# Matching a greasy and acidic helical face on LZIC

## The chemical problem

The target is the protein LZIC, and the site in question is a helical surface with two characters. Leucines, a phenylalanine and an isoleucine (Leu12, Leu16, Leu23, Phe56, Ile63, Leu70) offer greasy patches, while a run of glutamates (Glu36, Glu41, Glu44, Glu48, Glu55) makes the neighbouring surface strongly negative. Glutamines and asparagines lie between them. A binder has to bury oily side chains without stranding the polar groups beside them, and it has to answer the negative charge.

The binder is a 65-residue minibinder. Its long first helix supplies most of the contacts, a loop follows, and a second helix lies at the edge. The structures here are models, and every verdict on binding is likewise a computed prediction with no laboratory affinity measurement behind it.

Target sequence: MASRGKTETSKLKQNLEEQLDRLMQQLQDLEECREELDTDEYEETKKETLEQLSEFNDSLKKIMSGNMTLVDELSGMQLAIQAAISQAFKTPEVIRLFAKKQPGQLRTRLAEMDRDLMVGKLERDLYTQQKVEILTALRKLGEKLTADDEAFLSANAGAILSQFEKVSTDLGSGDKILALASFEVEKTKK

Starting binder, the first reference: SILISLEIKLEIHKNFYELVKSIYKIAKEQGADEKTIKYLEDRLKGLENRIKILEELIEEEKKKQ

Predicted starting complex, target first:
Amino acid sequence: MASRGKTETSKLKQNLEEQLDRLMQQLQDLEECREELDTDEYEETKKETLEQLSEFNDSLKKIMSGNMTLVDELSGMQLAIQAAISQAFKTPEVIRLFAKKQPGQLRTRLAEMDRDLMVGKLERDLYTQQKVEILTALRKLGEKLTADDEAFLSANAGAILSQFEKVSTDLGSGDKILALASFEVEKTKK
Amino acid sequence: SILISLEIKLEIHKNFYELVKSIYKIAKEQGADEKTIKYLEDRLKGLENRIKILEELIEEEKKKQ
């Protein structure tokens, strides 16, 4: 029974992670398909997707508030959904490590990026984007950042990523997250 | 195109359905209360209905082409 129960939970958790990965990839695919959609089709599809993410985030909040045994299993997914709603995280691997609460692996990824930048394997713009995402994820996971890292964030974080960090301190504040995403969509139209 | 937009929406809804289904299975395994189970079942039904509507809209759009 204990062995079977552990195996069942592990398979369910792996399936959950796979579905989250699929969702994250699909959100990126929507942005890559933008040129195949006219502006109205793209905006409508994105709005509906963000509304569903917001409803799902609220569902997670309700489930976790009433079921303490589920907090460990679902809190990472809630963070990933909040990151996806914010449009601040564009790198699926960062979202995944954030969702799994893997600060050590995030730091390892950052060290690899520092090396790749130095040897010319990683472009500076992509390095800057991913480093801002990793540092934001580390701070949200409760990690202490160095003064240099804080300065990097202050100099390079976009408005949306900064707002994500402020809004997500409430955890499960889907209406605020949806409002931020809707503001960015309207800003793009203008 | 409208057909491409509908197909993207369908795939997104199917992914949400599988995601909620995965959470439902975890909730049942962990013994979540009846209020939570009922809520997840209602969410799954809602997603199934949206998927059916999208499939019908896609079929109608294909008949125009």
């Amino acid at each position: 029974m204990a062995s079977r129960g552990k195996t069942e939970t592990s398979k369910l958790k792996q399936n959950l992670e796979e579905q989250l990965d699929r969702l994250m990839q699909q959100l990126q695919d929507l942005e890559e398909c933008r040129e195949e959609l006219d502006t109205d089709e793209y905006e409508e599809t994105k709005k509906e997707t963000l509304e569903q993410l917001s409803e799902f985030n609220d569902s997670l909040k309700k489930i976790m508030s009433g079921n303490m045994t589920l907090v460990d299993e679902l809190s990472g997914m809630q963070l990933a959904i909040q990151a996806a709603i914010s449009q601040a995280f564009k790198t699926p691997e960062v979202i995944r490590l954030f969702a799994k609460k893997q600060p050590g692996q995030l730091r390892t990824r950052l060290a690899e990026m520092d090396r790749d930048l130095m040897v010319g394997k990683l472009e500076r713009d992509l390095y800057t984007q991913q480093k801002v995402e990793i540092l934001t994820a580390l701070r949200k996971l409760g990690e202490k950042l160095t003064a240099d890292d804080e300065a990097f964030l202050s100099a390079n974080a976009g408005a949306i990523l900064s707002q994500f960090e402020k809004v997500s301190t409430d955890l499960g504040s889907g209406d605020k997250i949806l409002a931020l995403a809707s503001f960015e969509v309207e800003k793009t139209k203008k | 195109s409208i057909l491409i937009s509908l197909e993207i929406k369908l795939e997104i809804h199917k992914n949400f359905y599988e995601l909620v289904k995965s959470i439902y299975k975890i909730a049942k395994e962990q013994g979540a209360d009846e209020k939570t189970i009922k809520y997840l079942e209602d969410r799954l039904k809602g997603l199934e209905n949206r998927i059916k509507i999208l499939e019908e809209l896609i079929e109608e759009e294909k008949k125009k082409q």

## The middle of helix 1 and the edge of helix 2

The first mutant carries Phe16→Tyr and Arg43→Trp. In the reference, Phe16, in the middle of helix 1, packs against the target's Leu23, Gln52, Leu53 and Phe56. Arg43, on helix 2, only grazes Glu55, Phe56 and Ser59. The pair is predicted to be binding-neutral, so the reference stays. Tyr16 loses the contact with Phe56, but its side chain hydrogen-bonds to the backbone of Thr49 and Leu53. Trp43 now packs against Phe56, Ser59 and Ile63. Perhaps the new polar and aromatic contacts merely offset what Phe16 gives up.

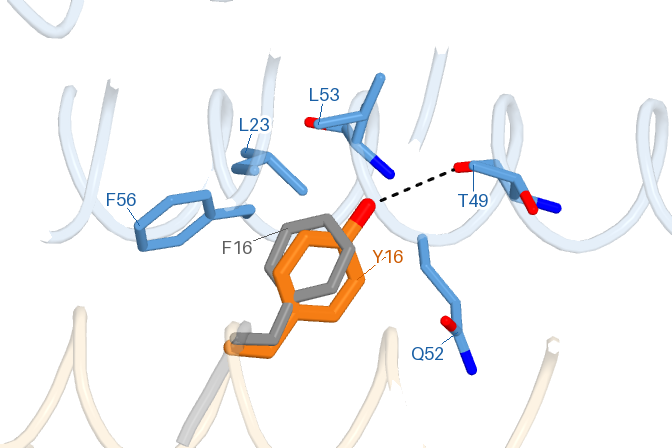
Phe16→Tyr in close-up, with the old side chain gray, the new one orange, and the target's Leu23, Thr49, Gln52, Leu53 and Phe56 blue. The close-ups each come from a single predicted structure, whose polar contacts are dashed; only those that persist from model to model count as bonds in the text.

The next mutant combines Ser1→Met with Leu19→Asp. Ser1, at the start of the chain, pairs backbone to backbone with the target's Glu36 and also uses its backbone to hydrogen-bond to Glu41. Leu19, in helix 1, nestles among Gln19, Leu23, Phe56 and Met77. With both replacements, the complex is expected to form less readily, and the reference is kept. The model places neither new side chain reliably, so there are no new contacts to read. A plausible inference is that a charged aspartate is poorly suited to the greasy surroundings of Leu19, though the pair does not separate the two effects.

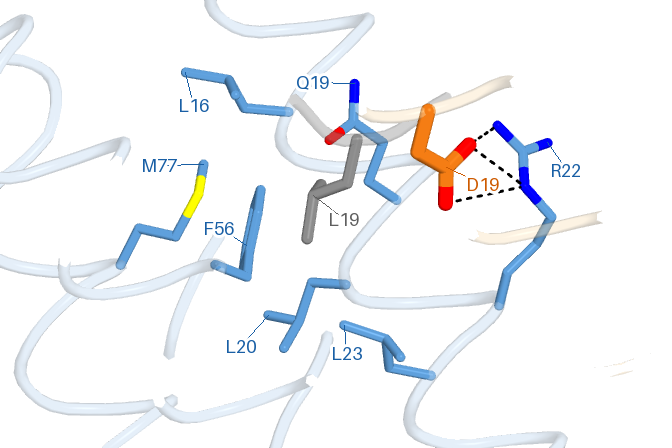
Leu19→Asp in close-up, with the target's Leu16, Gln19, Leu23, Phe56 and Met77 among the residues drawn.

Position 19 changes again in a mutant with Ser5→Asp and Leu19→Phe. Ser5, near the start of helix 1, packs against the target's Glu41 and hydrogen-bonds to Thr45; Leu19 has the contacts just described. This complex is predicted to bind less tightly than the reference, which remains in place. Again neither new side chain has a trustworthy position. Asp5 would put a negative charge near Glu41, a likely source of repulsion, but the bulkier Phe19 could also contribute, and the pair cannot say which matters more.

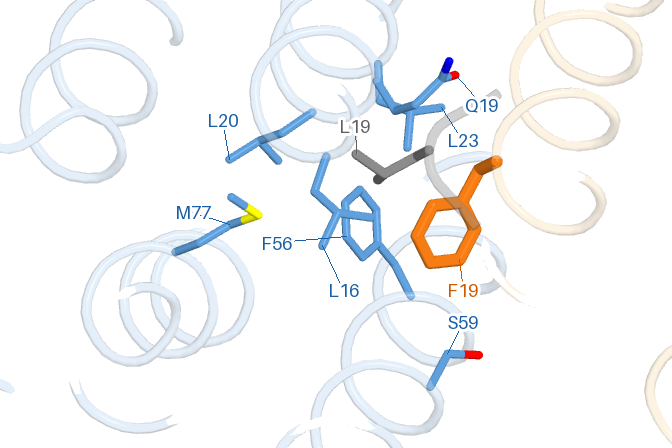
Leu19→Phe in close-up, with the target's Leu16, Gln19, Leu23, Phe56 and Met77 among the residues drawn.

## The loop after helix 1

Asp33→Met is a single replacement in the loop. The backbone of Asp33 hydrogen-bonds to the target's Asn67. Once methionine is introduced, the interaction is predicted to weaken, and Asp33 is retained. The model gives no dependable placement for Met33, so the contacts do not explain the result. It may be that a greasy side chain suits this polar spot less well than a charged one.

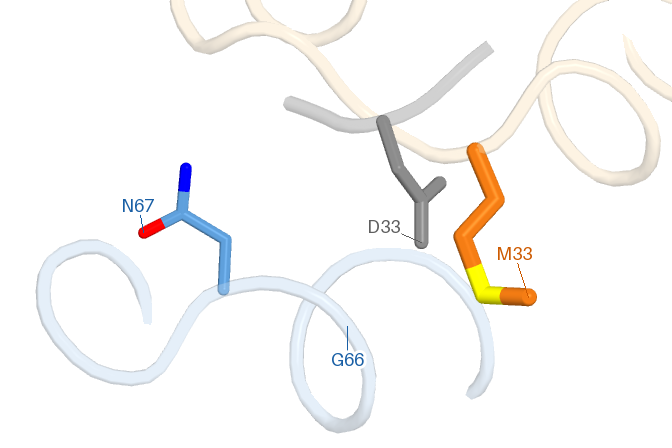
Asp33→Met in close-up, with the target's Gly66 and Asn67.

## The hydrophobic stripe of helix 1

The following mutant joins Ile12→Asn to Leu19→Met. Ile12 packs against the target's Gln26 and Thr49, while Leu19 touches Gln19, Leu23, Phe56 and Met77. Taken together, the two may well bind the target far more tightly than the reference, by prediction, and both are carried forward. The binder settles into a shifted pose in which Asn12 keeps Gln26 and Met19 keeps Gln19 and Phe56. Ile4 trades Leu37 for Glu36, and Phe16 trades Leu53 for Glu55. Asparagine's polarity plausibly suits Gln26, but the two replacements arrive together and neither can claim the gain.

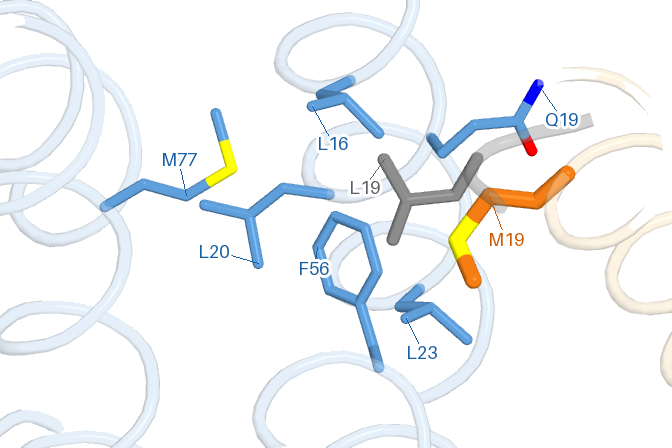
Leu19→Met in close-up, with the target's Leu16, Gln19, Leu23, Phe56 and Met77 among the residues drawn.

## The N-terminal end and the glutamate row

Ser1→Met now appears by itself. In the new reference, Ser1 retains its backbone pairing with the target's Glu36. Under this replacement the interface is predicted to become neither stronger nor weaker, and Ser1 stays. Met1 packs against Glu36, Leu37 and Asp38 in place of the backbone pairing, so one modest set of contacts seems to substitute for another.

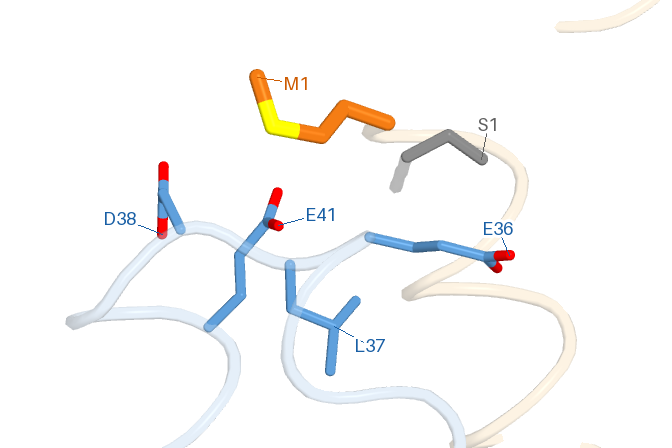
Ser1→Met in close-up, with the target's Glu36, Leu37, Asp38 and Glu41.

Lys9→Arg addresses the acidic row. Lys9, on helix 1, forms salt bridges with the target's Glu44 and Glu48. The replacement is a predicted gain for binding, and Arg9 joins the reference. It keeps both salt bridges and also packs against Thr45 and Glu48. Arginine's larger, flatter charged group probably lets it cover more of this surface while still answering the negative charge.

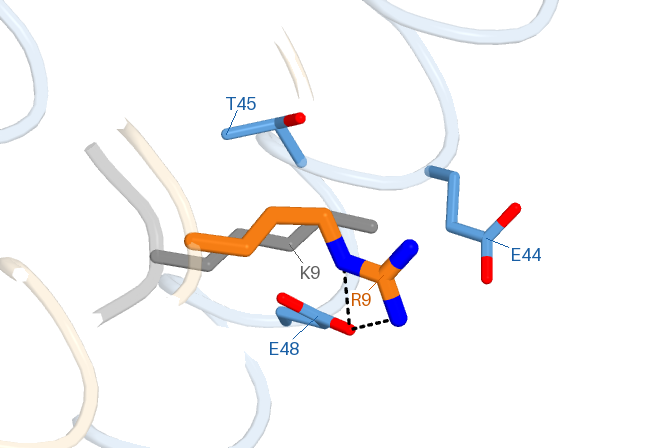
Lys9→Arg in close-up, with the target's Glu44, Thr45 and Glu48.

Another mutant pairs Ile2→Val with Arg50→Gln. Ile2 hydrogen-bonds to the target's Glu41 through its backbone, and Arg50, on helix 2, forms a salt bridge with Glu48. If the binder undergoes both replacements, its complex is expected to form about as readily, so neither is adopted. Val2 is left just within reach of Glu41, and Gln50 has no lasting contact with the target. Arg9 still faces Glu48, which may be why the loss of a second positive charge costs little.

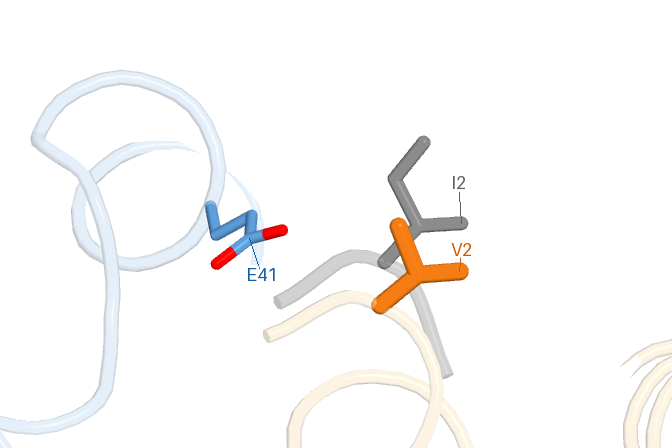
Ile2→Val in close-up, with the target's Glu41.

## The far half of helix 1

Ile26→Leu lies toward the end of helix 1, where Ile26 packs against the target's Leu12. The mutant's complex is predicted to bind about as tightly as the reference, and isoleucine stays. Leu26 keeps Leu12 and adds Asn15. The two side chains are equally greasy and nearly the same size, which fits the small effect.

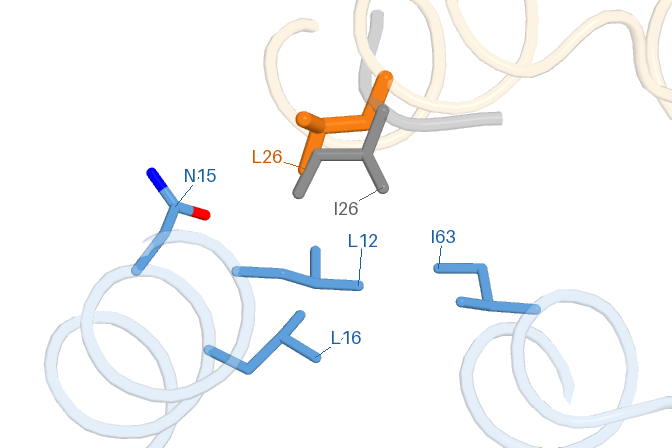
Ile26→Leu in close-up, with the target's Leu12, Asn15, Leu16 and Ile63.

Next come Ile23→Leu and Leu40→Pro. Ile23 packs against the target's Phe56, Ser59 and Ile63; Leu40, in the loop, just brushes Ser59. With both introduced, the interaction is predicted to strengthen, and both enter the reference. Leu23 holds Phe56 and Ser59 but gives up Ile63, while Pro40 has no steady contact. Nearby, Gln30 gains packing on Leu12 and Ile63 and a backbone-to-backbone hydrogen bond with Asn67. Those contacts may account for the gain, though the pair leaves the credit undivided.

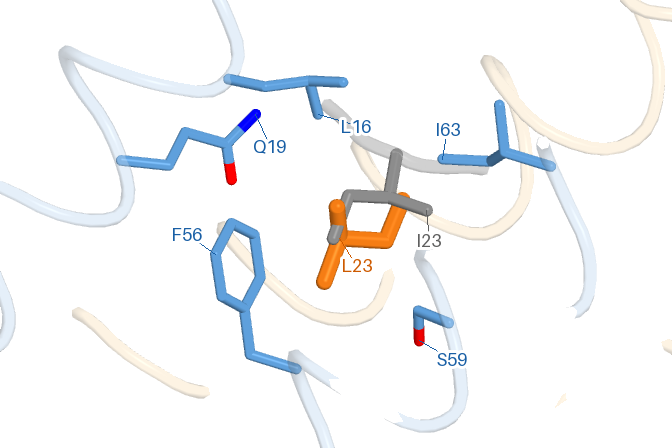
Ile23→Leu in close-up, with the target's Leu16, Gln19, Phe56, Ser59 and Ile63.

## Helix 1 at close quarters

Met19→Gly tests position 19 alone. Met19 packs against the target's Gln19 and Leu23. By prediction, this variant may well bind far less tightly than the reference, so methionine stays. Gly19 makes only faint contact with Leu16, Gln19 and Phe56. New hydrogen bonds appear elsewhere, including one from Asn12 to Thr49, yet they do not compensate. The likely reason is simple: glycine has no side chain to fill the space.

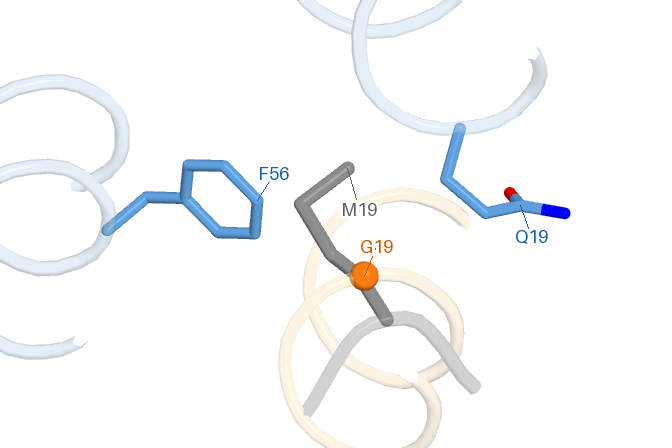
Met19→Gly in close-up, with the old binder laid onto the new pose and the target's Gln19 and Phe56.

A further mutant carries Asn15→Gly and Arg43→Ile. Asn15 packs against the target's Arg22, and Arg43 forms a salt bridge with Glu55. Under this pair the interface is predicted to become much weaker, and the reference is unchanged. Gly15 hardly meets Gln19, and Ile43 rests on Glu55 without a charge to offer it. The pose moves, and Arg9 loses its salt bridge with Glu44. Lost charge pairing is a reasonable suspect, but the two replacements remain entangled.

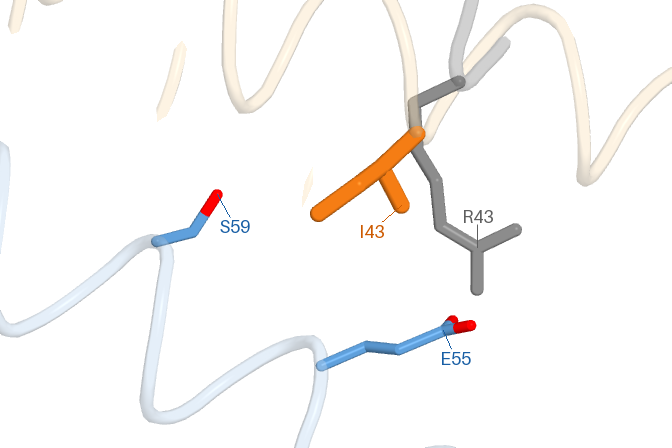
Arg43→Ile in close-up, with the old binder laid onto the new pose and the target's Glu55 and Ser59.

Leu23→Phe puts an aromatic ring where Leu23 packs against the target's Phe56 and Ser59. The replacement is a predicted loss for binding, and leucine is kept. Phe23 touches more of the target, adding Leu16 and Ile63, but Gln30 loses its contacts with Ile63 and Asn67. The larger ring probably fits only by disturbing its neighbours.

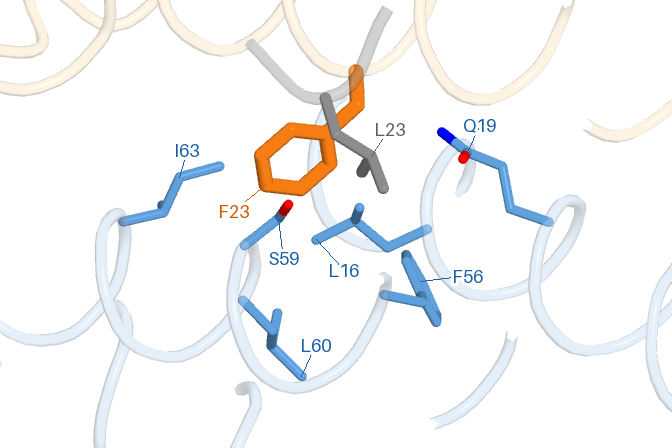
Leu23→Phe in close-up, with the target's Leu16, Gln19, Phe56, Ser59 and Ile63 among the residues drawn.

## Helix 2 and the loop at the periphery

Arg50→Gln returns as a single replacement. In the current reference, Arg50 barely reaches the target's Glu48. If the binder undergoes this change, its complex is expected to form about as readily, and arginine stays. Gln50 has no steady contact. Ile2 regains its backbone hydrogen bond to Glu41 while Gln30 loses the one with Asn67. With so little contact at the outset, there is little to lose.

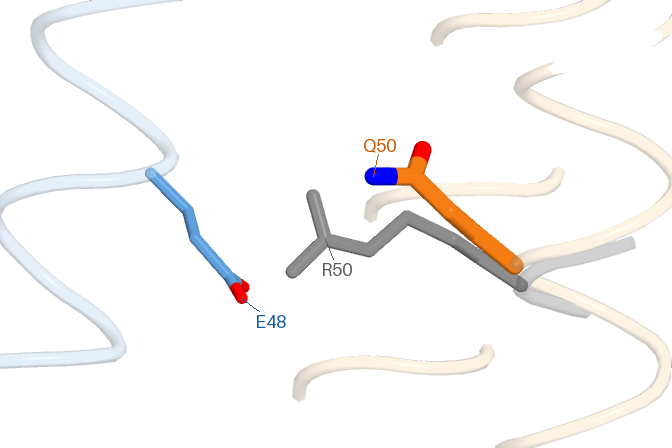
Arg50→Gln in close-up, with the target's Glu48.

Thr36→Trp enlarges a loop residue that sits at the fringe of the target's Lys62. The variant's complex is predicted to bind about as tightly as the reference, which again stands. Trp36 meets Lys62 no more firmly than threonine does, and the same exchange of backbone hydrogen bonds occurs at Ile2 and Gln30. Size alone seems to bring nothing where the side chain finds no surface to cover.

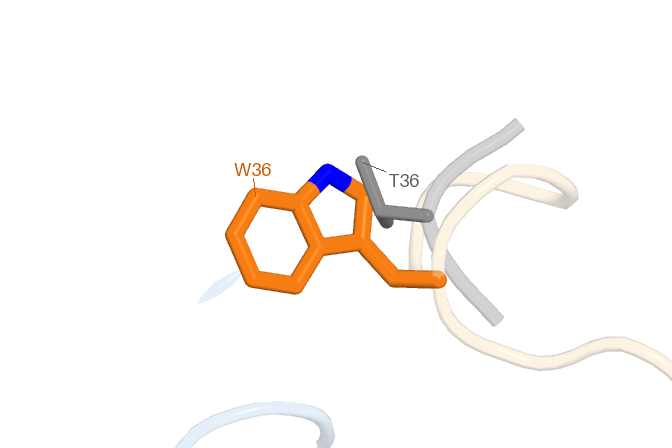
Thr36→Trp in close-up, with no target residue near enough to be drawn.

## The charged stretch of helix 1

The last mutant combines Arg9→Ser with Arg50→Phe. Arg9 makes salt bridges with the target's Glu44 and Glu48 and packs against Thr45 and Glu48; Arg50 scarcely touches Glu48. Once both are introduced, the interaction is predicted to weaken greatly, and neither is kept. Ser9 retains only a hydrogen bond to Glu48, Phe50 has no steady contact, and the pose shifts. The loss of positive charge beside the glutamates is the likeliest cause, although Phe50 is not tested separately.

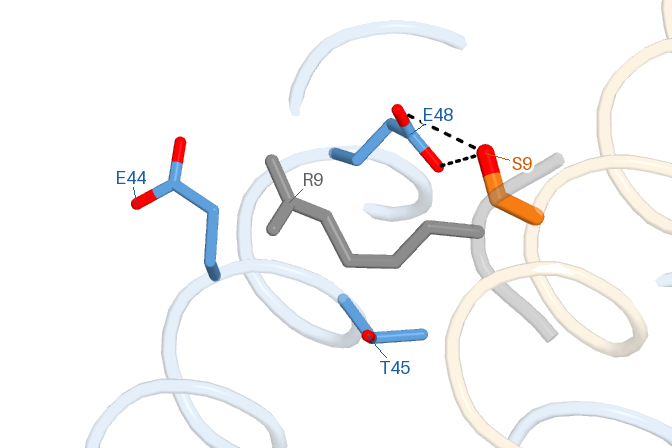
Arg9→Ser in close-up, with the target's Glu44, Thr45 and Glu48.

## The complete interface

The best design is therefore the reference carrying Lys9→Arg, Ile12→Asn, Leu19→Met, Ile23→Leu and Leu40→Pro. It is predicted to bind far better than the starting binder.

Final binder: SILISLEIRLENHKNFYEMVKSLYKIAKEQGADEKTIKYPEDRLKGLENRIKILEELIEEEKKKQ

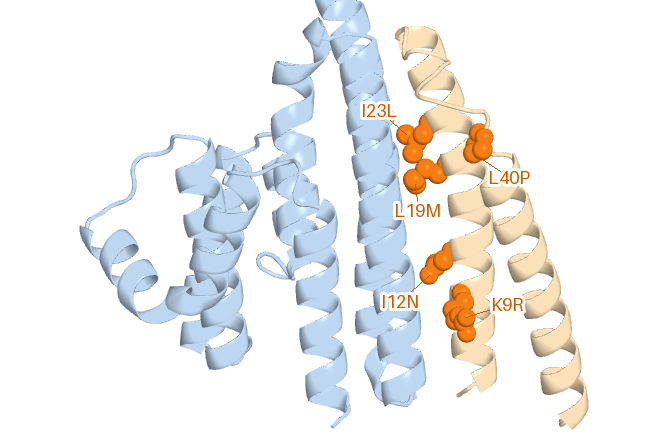
The whole final complex, with the target pale blue, the binder pale orange, and the side chains that differ from the start shown as orange spheres.

## What this target wants from a binder

The predictions favor a first helix that is greasy on one stretch and positive on another. Position 9 wants a long positive side chain facing Glu44 and Glu48, with arginine preferred to lysine; losing that charge looks costly. Position 19 wants a flexible, medium-sized hydrophobic residue. Glycine there is strongly disfavored, and aspartate and phenylalanine fare poorly in pairs, while methionine's edge over leucine is seen only alongside Asn12.

Position 23 favors leucine over the bulkier phenylalanine, though its advantage over isoleucine is tied to Pro40. Position 26 accepts either isoleucine or leucine against Leu12. Asn12 beside Gln26 is promising but never isolated, and Asp33 is better left alone than made greasy. Arg43 can pair with Glu55, but its own importance is unresolved.

The fringe is more forgiving: Ser1→Met, Arg50→Gln and Thr36→Trp change little. The predictions favor spending effort on the core of helix 1, matching charge to the glutamates, and avoiding both empty space and excess bulk along its hydrophobic stripe.